The target is a YCII-related domain-containing protein from Nitrobacteraceae.

Target sequence: MLTVVRCLYRPGGADARLSIRDVHLEYMIANRNSLEQGGALMDEDGTVKGMFLILRGNRAEVDSLMANEPYTRAGLFEATTIECFDRFVPHADPRFLEKLLIAAREWIAMNLRNTCSRV

Starting nanobody, numbered sequentially along the chain: QVQLVESGGGLVQAGGSLRLSCAASGFTFSSAVLAWYRQAPGKEREWVAAIRWGSGSTRYADSVKGRFTISRDNAKNTVYLQMNSLKPEDTAVYYCNVLEISKGQVVGNYWGQGTQVTVSA

The two are predicted to dock like this:
């Protein structure tokens, strides 16, 4: 089970995080086994605007992990969204997209025959 | 039982100076991060400056860098914001904030009541 967490800093929050970035990084390192992917969200000019994580765990486990996350505890985010995530790429099966394509083509072919009528 | 009491706000002309104080109690200072935020009418609250109590390390928002100085007095458990070269856009309610850190975790997030700073042209 993967879960996506997208956090957006309130005005000034990105700069404010630098005062506790070591506490945040220690937290992430302590919870490394839950981290699938992570990074900073940025505007096109490279200005940091948020934090993006893909975490291993169901929604309840991720809610608990985020409740103790230092930037969250410090109130630096104006918005946080948490969504269940089914990752297609990268995938353990190197042919996963090709298999999905084949299944999609079969569904289309079946539904065209099934919806064909003498009208 | 954390208490934060800001003082030192007031009316000042552009180019003038003020010093804000935040008297703090009820937490372990050695692991705390103390900060000043401000909120102008019709705007969201914004971070201004912070000091890490243990190390004394400071950071400033770009809009105040070179004009404002955050400092601390360990004996009085007080954080200061020295504001020089004040501009009308510095007009806001200024809030003291404390993040209490223990065992590598933020265990408290506390706010003062705010003090008004008004900078006239």
């Amino acid at each position: 089970m993967l879960t996506v967490v997208r956090c957006l800093y309130r005005p000034g929050g990105a700069d404010a995080r630098l005062s506790i970035r070591d506490v945040h990084l220690e937290y992430m390192i302590a919870n490394r086994n839950s981290l699938e992917q992570g990074g900073a969200l940025m505007d096109e000019d490279g200005t940091v605007k948020g934090m993006f994580l893909i975490l291993r765990g169901n929604r309840a486990e991720v809610d608990s992990l985020m409740a103790n996350e230092p930037y969250t505890r410090a109130g630096l985010f104006e918005a946080t969204t948490i969504e269940c995530f089914d990752r297609f790429v990268p995938h353990a099966d190197p042919r996963f997209l090709e298999k999905l394509l084949i299944a999609a083509r079969e569904w289309i072919a079946m539904n065209l025959r099934n919806t064909c009528s003498r009208v | 039982q954390v208490q934060l009491v800001e003082s030192g706000g007031g009316l000042v002309q552009a180019g003038g100076s003020l010093r804000l104080s935040c008297a703090a109690s009820g937490f372990t200072f050695s692991s705390a991060v103390l900060a000043w935020y401000r909120q102008a009418p019709g705007k969201e609250r914004e971070w201004v400056a912070a000091i890490r109590w243990g190390s004394g390390s400071t950071r400033y928002a770009d809009s105040v860098k070179g004009r404002f100085t955050i400092s601390r007095d360990n004996a009085k458990n007080t954080v200061y914001l020295q504001m020089n070269s004040l501009k009308p856009e510095d007009t806001a309610v200024y809030y003291c904030n404390v993040l209490e850190i223990s065992k590598g975790q933020v265990v408290g997030n506390y706010w003062g009541q705010g003090t008004q700073v008004t900078v006239s042209a």

All structures and outcomes here come from computed models, not measurements.

Problem: Would you expect S55G, K103R and V106I to loosen the nanobody's modelled hold on the target?

Solution: No, the predicted hold is about unchanged. In CDR3, Ile106 keeps valine's contacts with target Pro70 and Arg73 and also reaches Ile20 and Val23, to no evident benefit. Binder positions 55 and 103 make no steady contact before or after. The starting design remains the template.

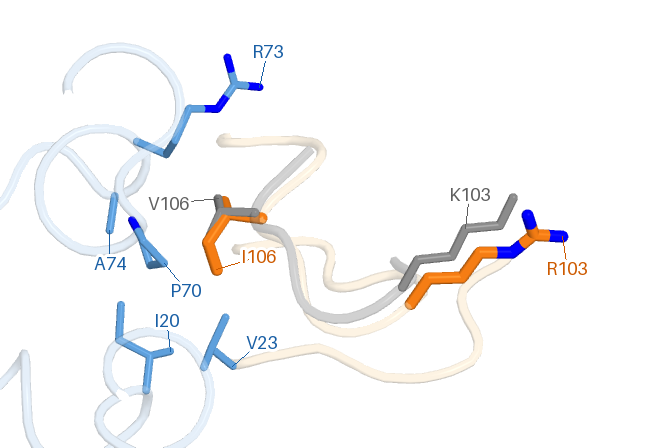
V106I and K103R with target Ile20, Val23, Pro70 and Arg73, showing old side chains in gray, new ones in orange and target residues in blue. Here and below, any dashes link polar atoms that lie close in one sampled model; a bond that most other predictions lack is treated as absent in the text.

Problem: Do G108N and N109Q make the binder stickier in the model?

Solution: No, it is predicted to be far less sticky. In the template, Gly108 grazes target Arg73, while Asn109 hydrogen-bonds to the backbone of Arg73 and Ala74. The mutant has no reliable placement. Glutamine may be too long for those bonds, or the loop may need glycine's flexibility.

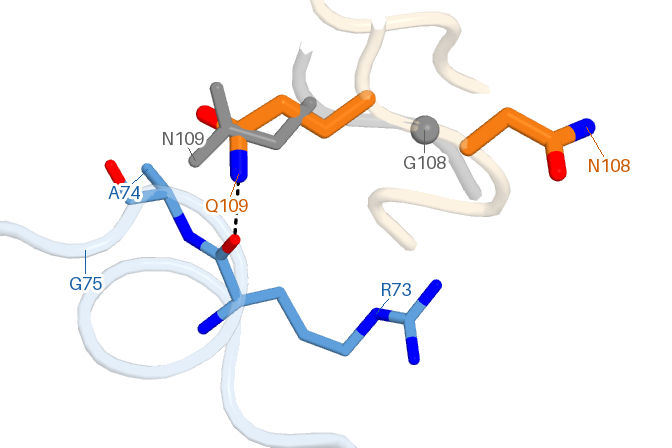
N109Q and G108N near target Arg73, Ala74 and Gly75.

Problem: Suppose someone swaps in V33A, G104R and N109V. Is that a predicted upgrade?

Solution: No, a predicted downgrade. Arg104 gains a salt bridge to target Glu26, but Ala33 in CDR1 nearly loses touch with Ile20, and Val109 lacks the amide that bonded to the target backbone. These losses probably outweigh the new charge pair.

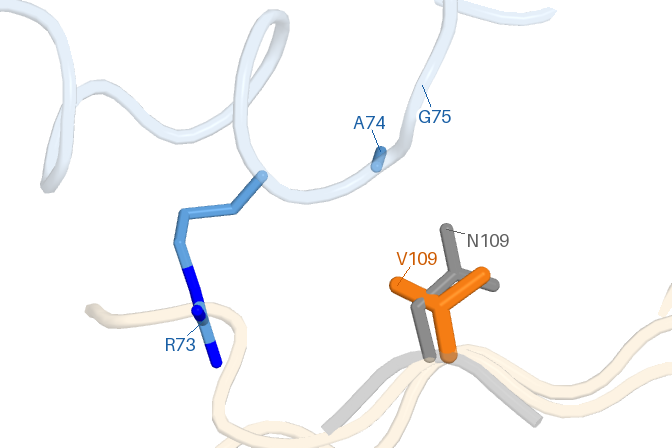
N109V beside target Arg73, Ala74 and Gly75.

Problem: State whether K103R with V106I is favourable or unfavourable for predicted binding.

Solution: Neither; it looks neutral in the model. Ile106 again adds target Ile20 and Val23, Arg103 finds no steady partner, and binder Asn109 stops packing against Ala74. Touching more residues need not improve a design.

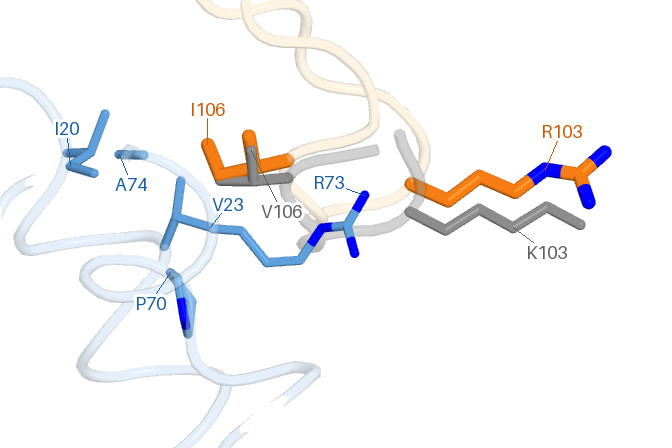
V106I and K103R with target Ile20, Val23, Pro70 and Arg73.

Problem: Claim: the L99N, I101F mutant and the template are predicted to bind about equally. True or false?

Solution: False; the mutant is predicted to bind far worse and cannot be placed with confidence. In the template's CDR3, Leu99 rests against target Ile20 and Ala74, and Ile101 against Val23. Polar asparagine may suit this nonpolar patch poorly, and phenylalanine may crowd it.

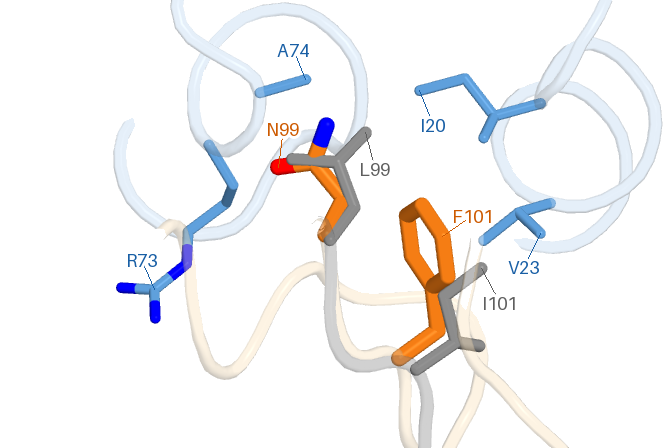
I101F and L99N laid onto the template's pose, near target Ile20, Val23 and Ala74.

Problem: What happens to predicted binding with S102R, K103R and V106I?

Solution: It likely stays put. Like the residues they replace, neither arginine engages the target steadily, so the added charge seems to go unused. Ile106 keeps its hold on target Pro70 and Arg73 and adds Val23.

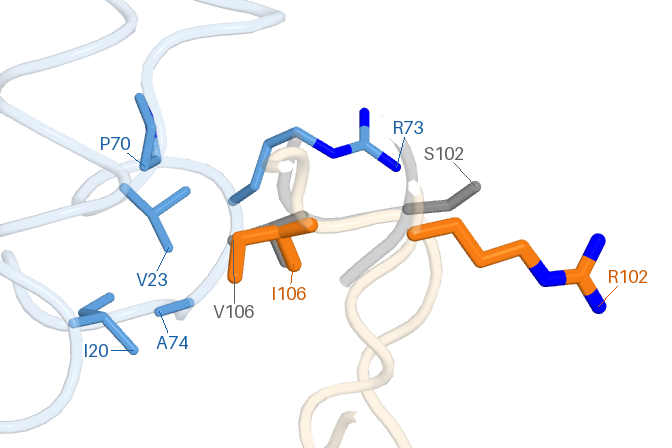
V106I and S102R with target Val23, Pro70 and Arg73.

Problem: Would you expect R52K and N109V to loosen the modelled hold?

Solution: Yes, the predicted hold loosens, and no dependable pose emerges. The template's Arg52, in CDR2, both salt-bridges to target Asp22 and hydrogen-bonds to the Ser19 backbone. Lysine keeps the charge but may not manage both jobs. Losing the binder's Asn109 amide could equally be responsible.

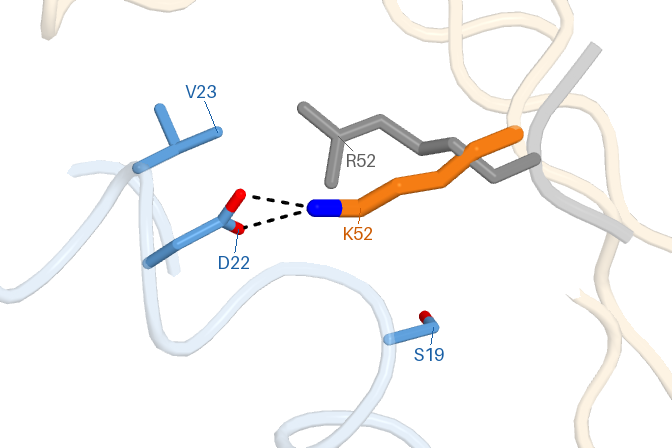
R52K beside target Ser19, Asp22 and Val23.

Problem: Do I101T, K103R and Q105T make the binder stickier in the model?

Solution: Yes, it is predicted to be stickier. Thr101 preserves the packing on target Val23, which position 105 still only brushes. Arg103 now lies against target Glu26, and the backbone of binder Gly104 hydrogen-bonds to that glutamate. K103R brought no gain in earlier mutants, so the threonines may help the loop settle here, though no swap is isolated. This mutant becomes the template.

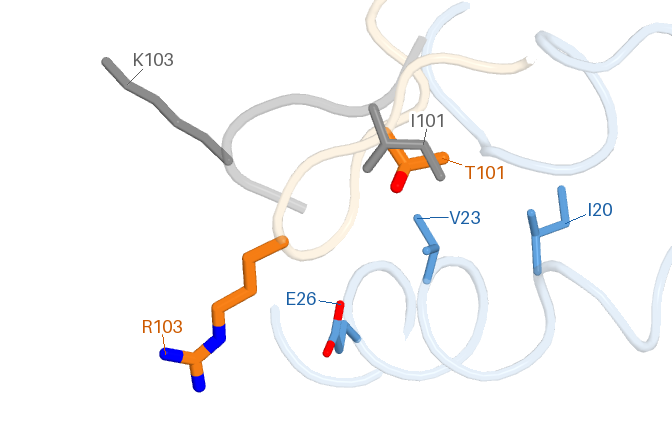
I101T and K103R with target Ile20, Val23 and Glu26.

Problem: Suppose someone swaps in A50E, R52N and G104N. Is that a predicted upgrade?

Solution: No, a large predicted downgrade, with no trustworthy pose. Asn52 cannot replace arginine's salt bridge to target Asp22, and Glu50 puts a negative charge where alanine just skims Ser19. Either could be costly. The effect of replacing Gly104, whose backbone bonds to target Glu26, cannot be separated from theirs.

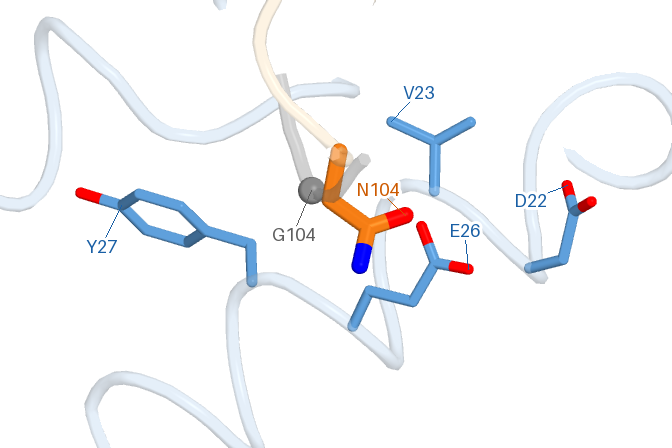
G104N laid onto the template's pose, near target Val23, Glu26 and Tyr27.

Problem: State whether the combination R52P, R59N and V106G is favourable or unfavourable for predicted binding.

Solution: Strongly unfavourable in the model, which finds no convincing placement. Three contacting side chains go at once: Arg52 at target Ser19 and Asp22, Arg59 at Leu18, and Val106 at Pro70 and Arg73. Proline cannot donate a hydrogen bond, and glycine has no side chain to pack.

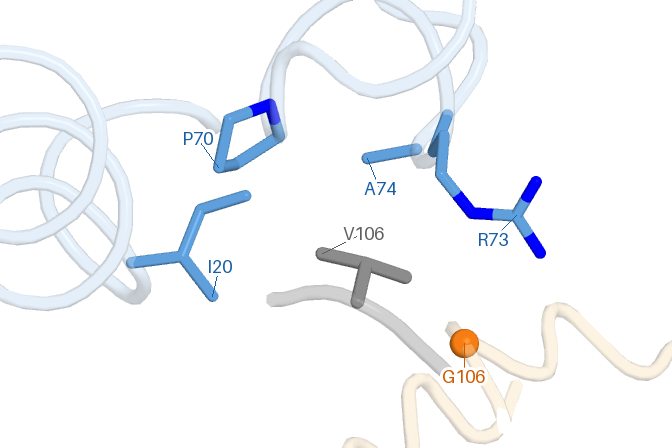
V106G laid onto the template's pose, near target Pro70 and Arg73.

Problem: Claim: the V33Y, G104Q mutant and the template are predicted to bind about equally. True or false?

Solution: False; predicted binding is far worse. Tyr33 keeps valine's packing on target Ser19 and Ile20 and adds a hydrogen bond to the Ala16 backbone. Gln104 packs against Glu26 but loses glycine's backbone bond. Binder Arg103 gains a salt bridge to Glu26, and Thr105 a bond to the target's Asn68 backbone. These contacts do not explain the drop, though tyrosine's bulk is a suspect.

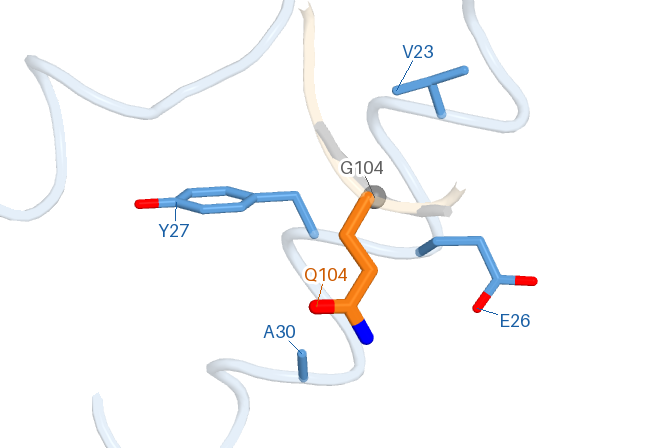
G104Q near target Val23, Glu26 and Tyr27.

Problem: What happens to predicted binding with V33L and R103N?

Solution: It likely goes down sharply. Leu33 meets target Ser19 and Ile20 as valine does, while the shorter, uncharged Asn103 hardly reaches Glu26. That lost contact may matter, or position 33 may have little room beyond valine.

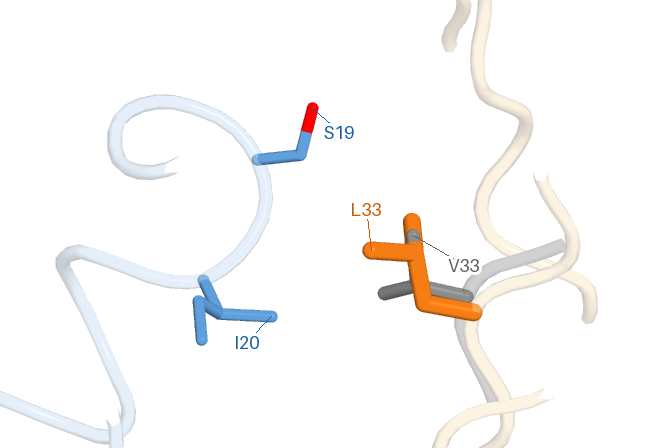
V33L beside target Ser19 and Ile20.

Problem: Would you expect R59N and L99Y to loosen the modelled hold?

Solution: Yes, the predicted hold loosens greatly, and the pose becomes uncertain. Asn59 may be too short to lie along target Leu18 as arginine does, and Tyr99 may be too large for leucine's place against Ile20 and Ala74.

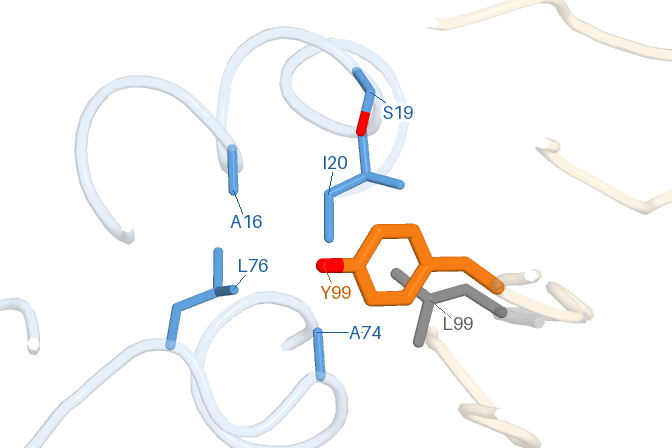
L99Y near target Ile20, Ala74 and Leu76.

Problem: Do R59W, G104D and N109E make the binder stickier in the model?

Solution: No, it is predicted to be far less sticky, without a credible pose. Asp104 would bring a negative charge toward target Glu26, and Glu109 cannot donate asparagine's hydrogen bonds to the backbone of Arg73 and Ala74. Rigid Trp59 may also fit poorly against Leu18.

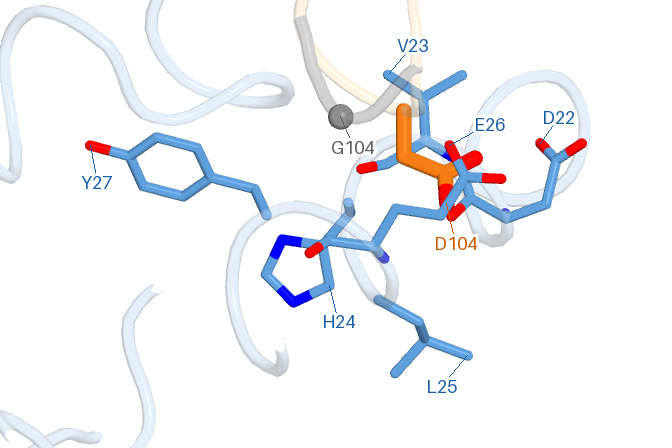
G104D laid onto the template's pose, near target Asp22, Glu26 and Tyr27.

Problem: Suppose someone swaps in L99I, S102N and R103F. Is that a predicted upgrade?

Solution: No, a predicted downgrade. Ile99 keeps target Ala74 but loses Ile20, suggesting that shape matters even between isomers. Phe103 still packs on Glu26 but offers no complementary charge, and position 102 stays at the fringe of Val23 and Glu26.

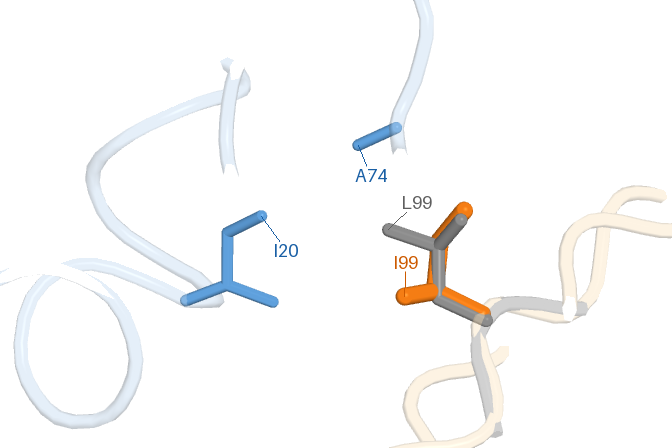
L99I beside target Ile20 and Ala74.

Problem: State whether R103K with G104N is favourable or unfavourable for predicted binding.

Solution: Favourable, by prediction. Lys103 restores the original residue and keeps a positive side chain against target Glu26. Asn104 trades glycine's backbone bond for packing on Glu26 and Tyr27, plausibly covering more of that helix. Its earlier poor showing therefore probably stems from the accompanying A50E and R52N. This mutant becomes the template.

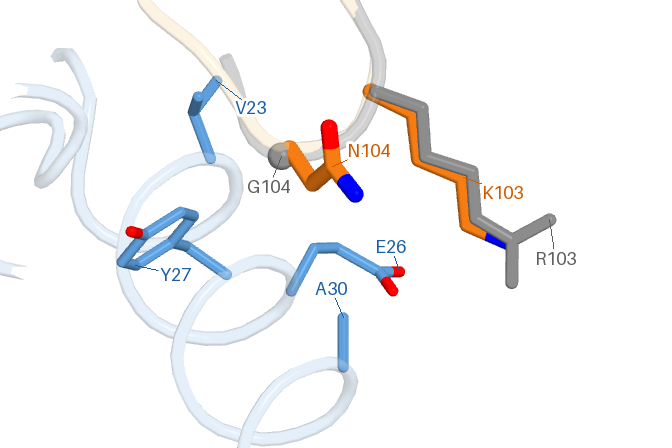
G104N and R103K with target Val23, Glu26 and Tyr27.

That template is the best design overall, carrying I101T, G104N and Q105T. It is predicted to bind far better than the start, with moderate confidence in its interface.

Final sequence: QVQLVESGGGLVQAGGSLRLSCAASGFTFSSAVLAWYRQAPGKEREWVAAIRWGSGSTRYADSVKGRFTISRDNAKNTVYLQMNSLKPEDTAVYYCNVLETSKNTVVGNYWGQGTQVTVSA

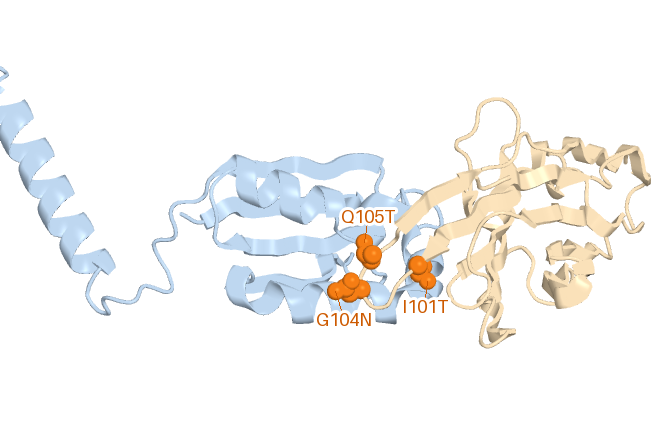
The final complex, with the target in pale blue, the binder in pale orange and side chains that differ from the start as orange spheres.

The predictions favor modest, close-fitting side chains on the target's nonpolar patch: binder Val33 and Leu99 at Ile20, Thr101 at Val23, and valine or isoleucine at 106 against Pro70 and Arg73. Around that patch they favor Arg52 for target Ser19 and Asp22, Arg59 along Leu18, and Asn109 for the backbone of Arg73 and Ala74. Near target Glu26 and Tyr27, they favor a positive residue at 103 and asparagine at 104. Framework Trp47 covers target Gly12, Asp15 and Ala16, but is never varied.

Because the swaps come in groups, the warnings are inferences. The predictions argue against resizing binder Val33, replacing Leu99, removing either Arg52 or Arg59, giving up the Asn109 amide, or placing an acidic side chain near the target's Asp22 and Glu26.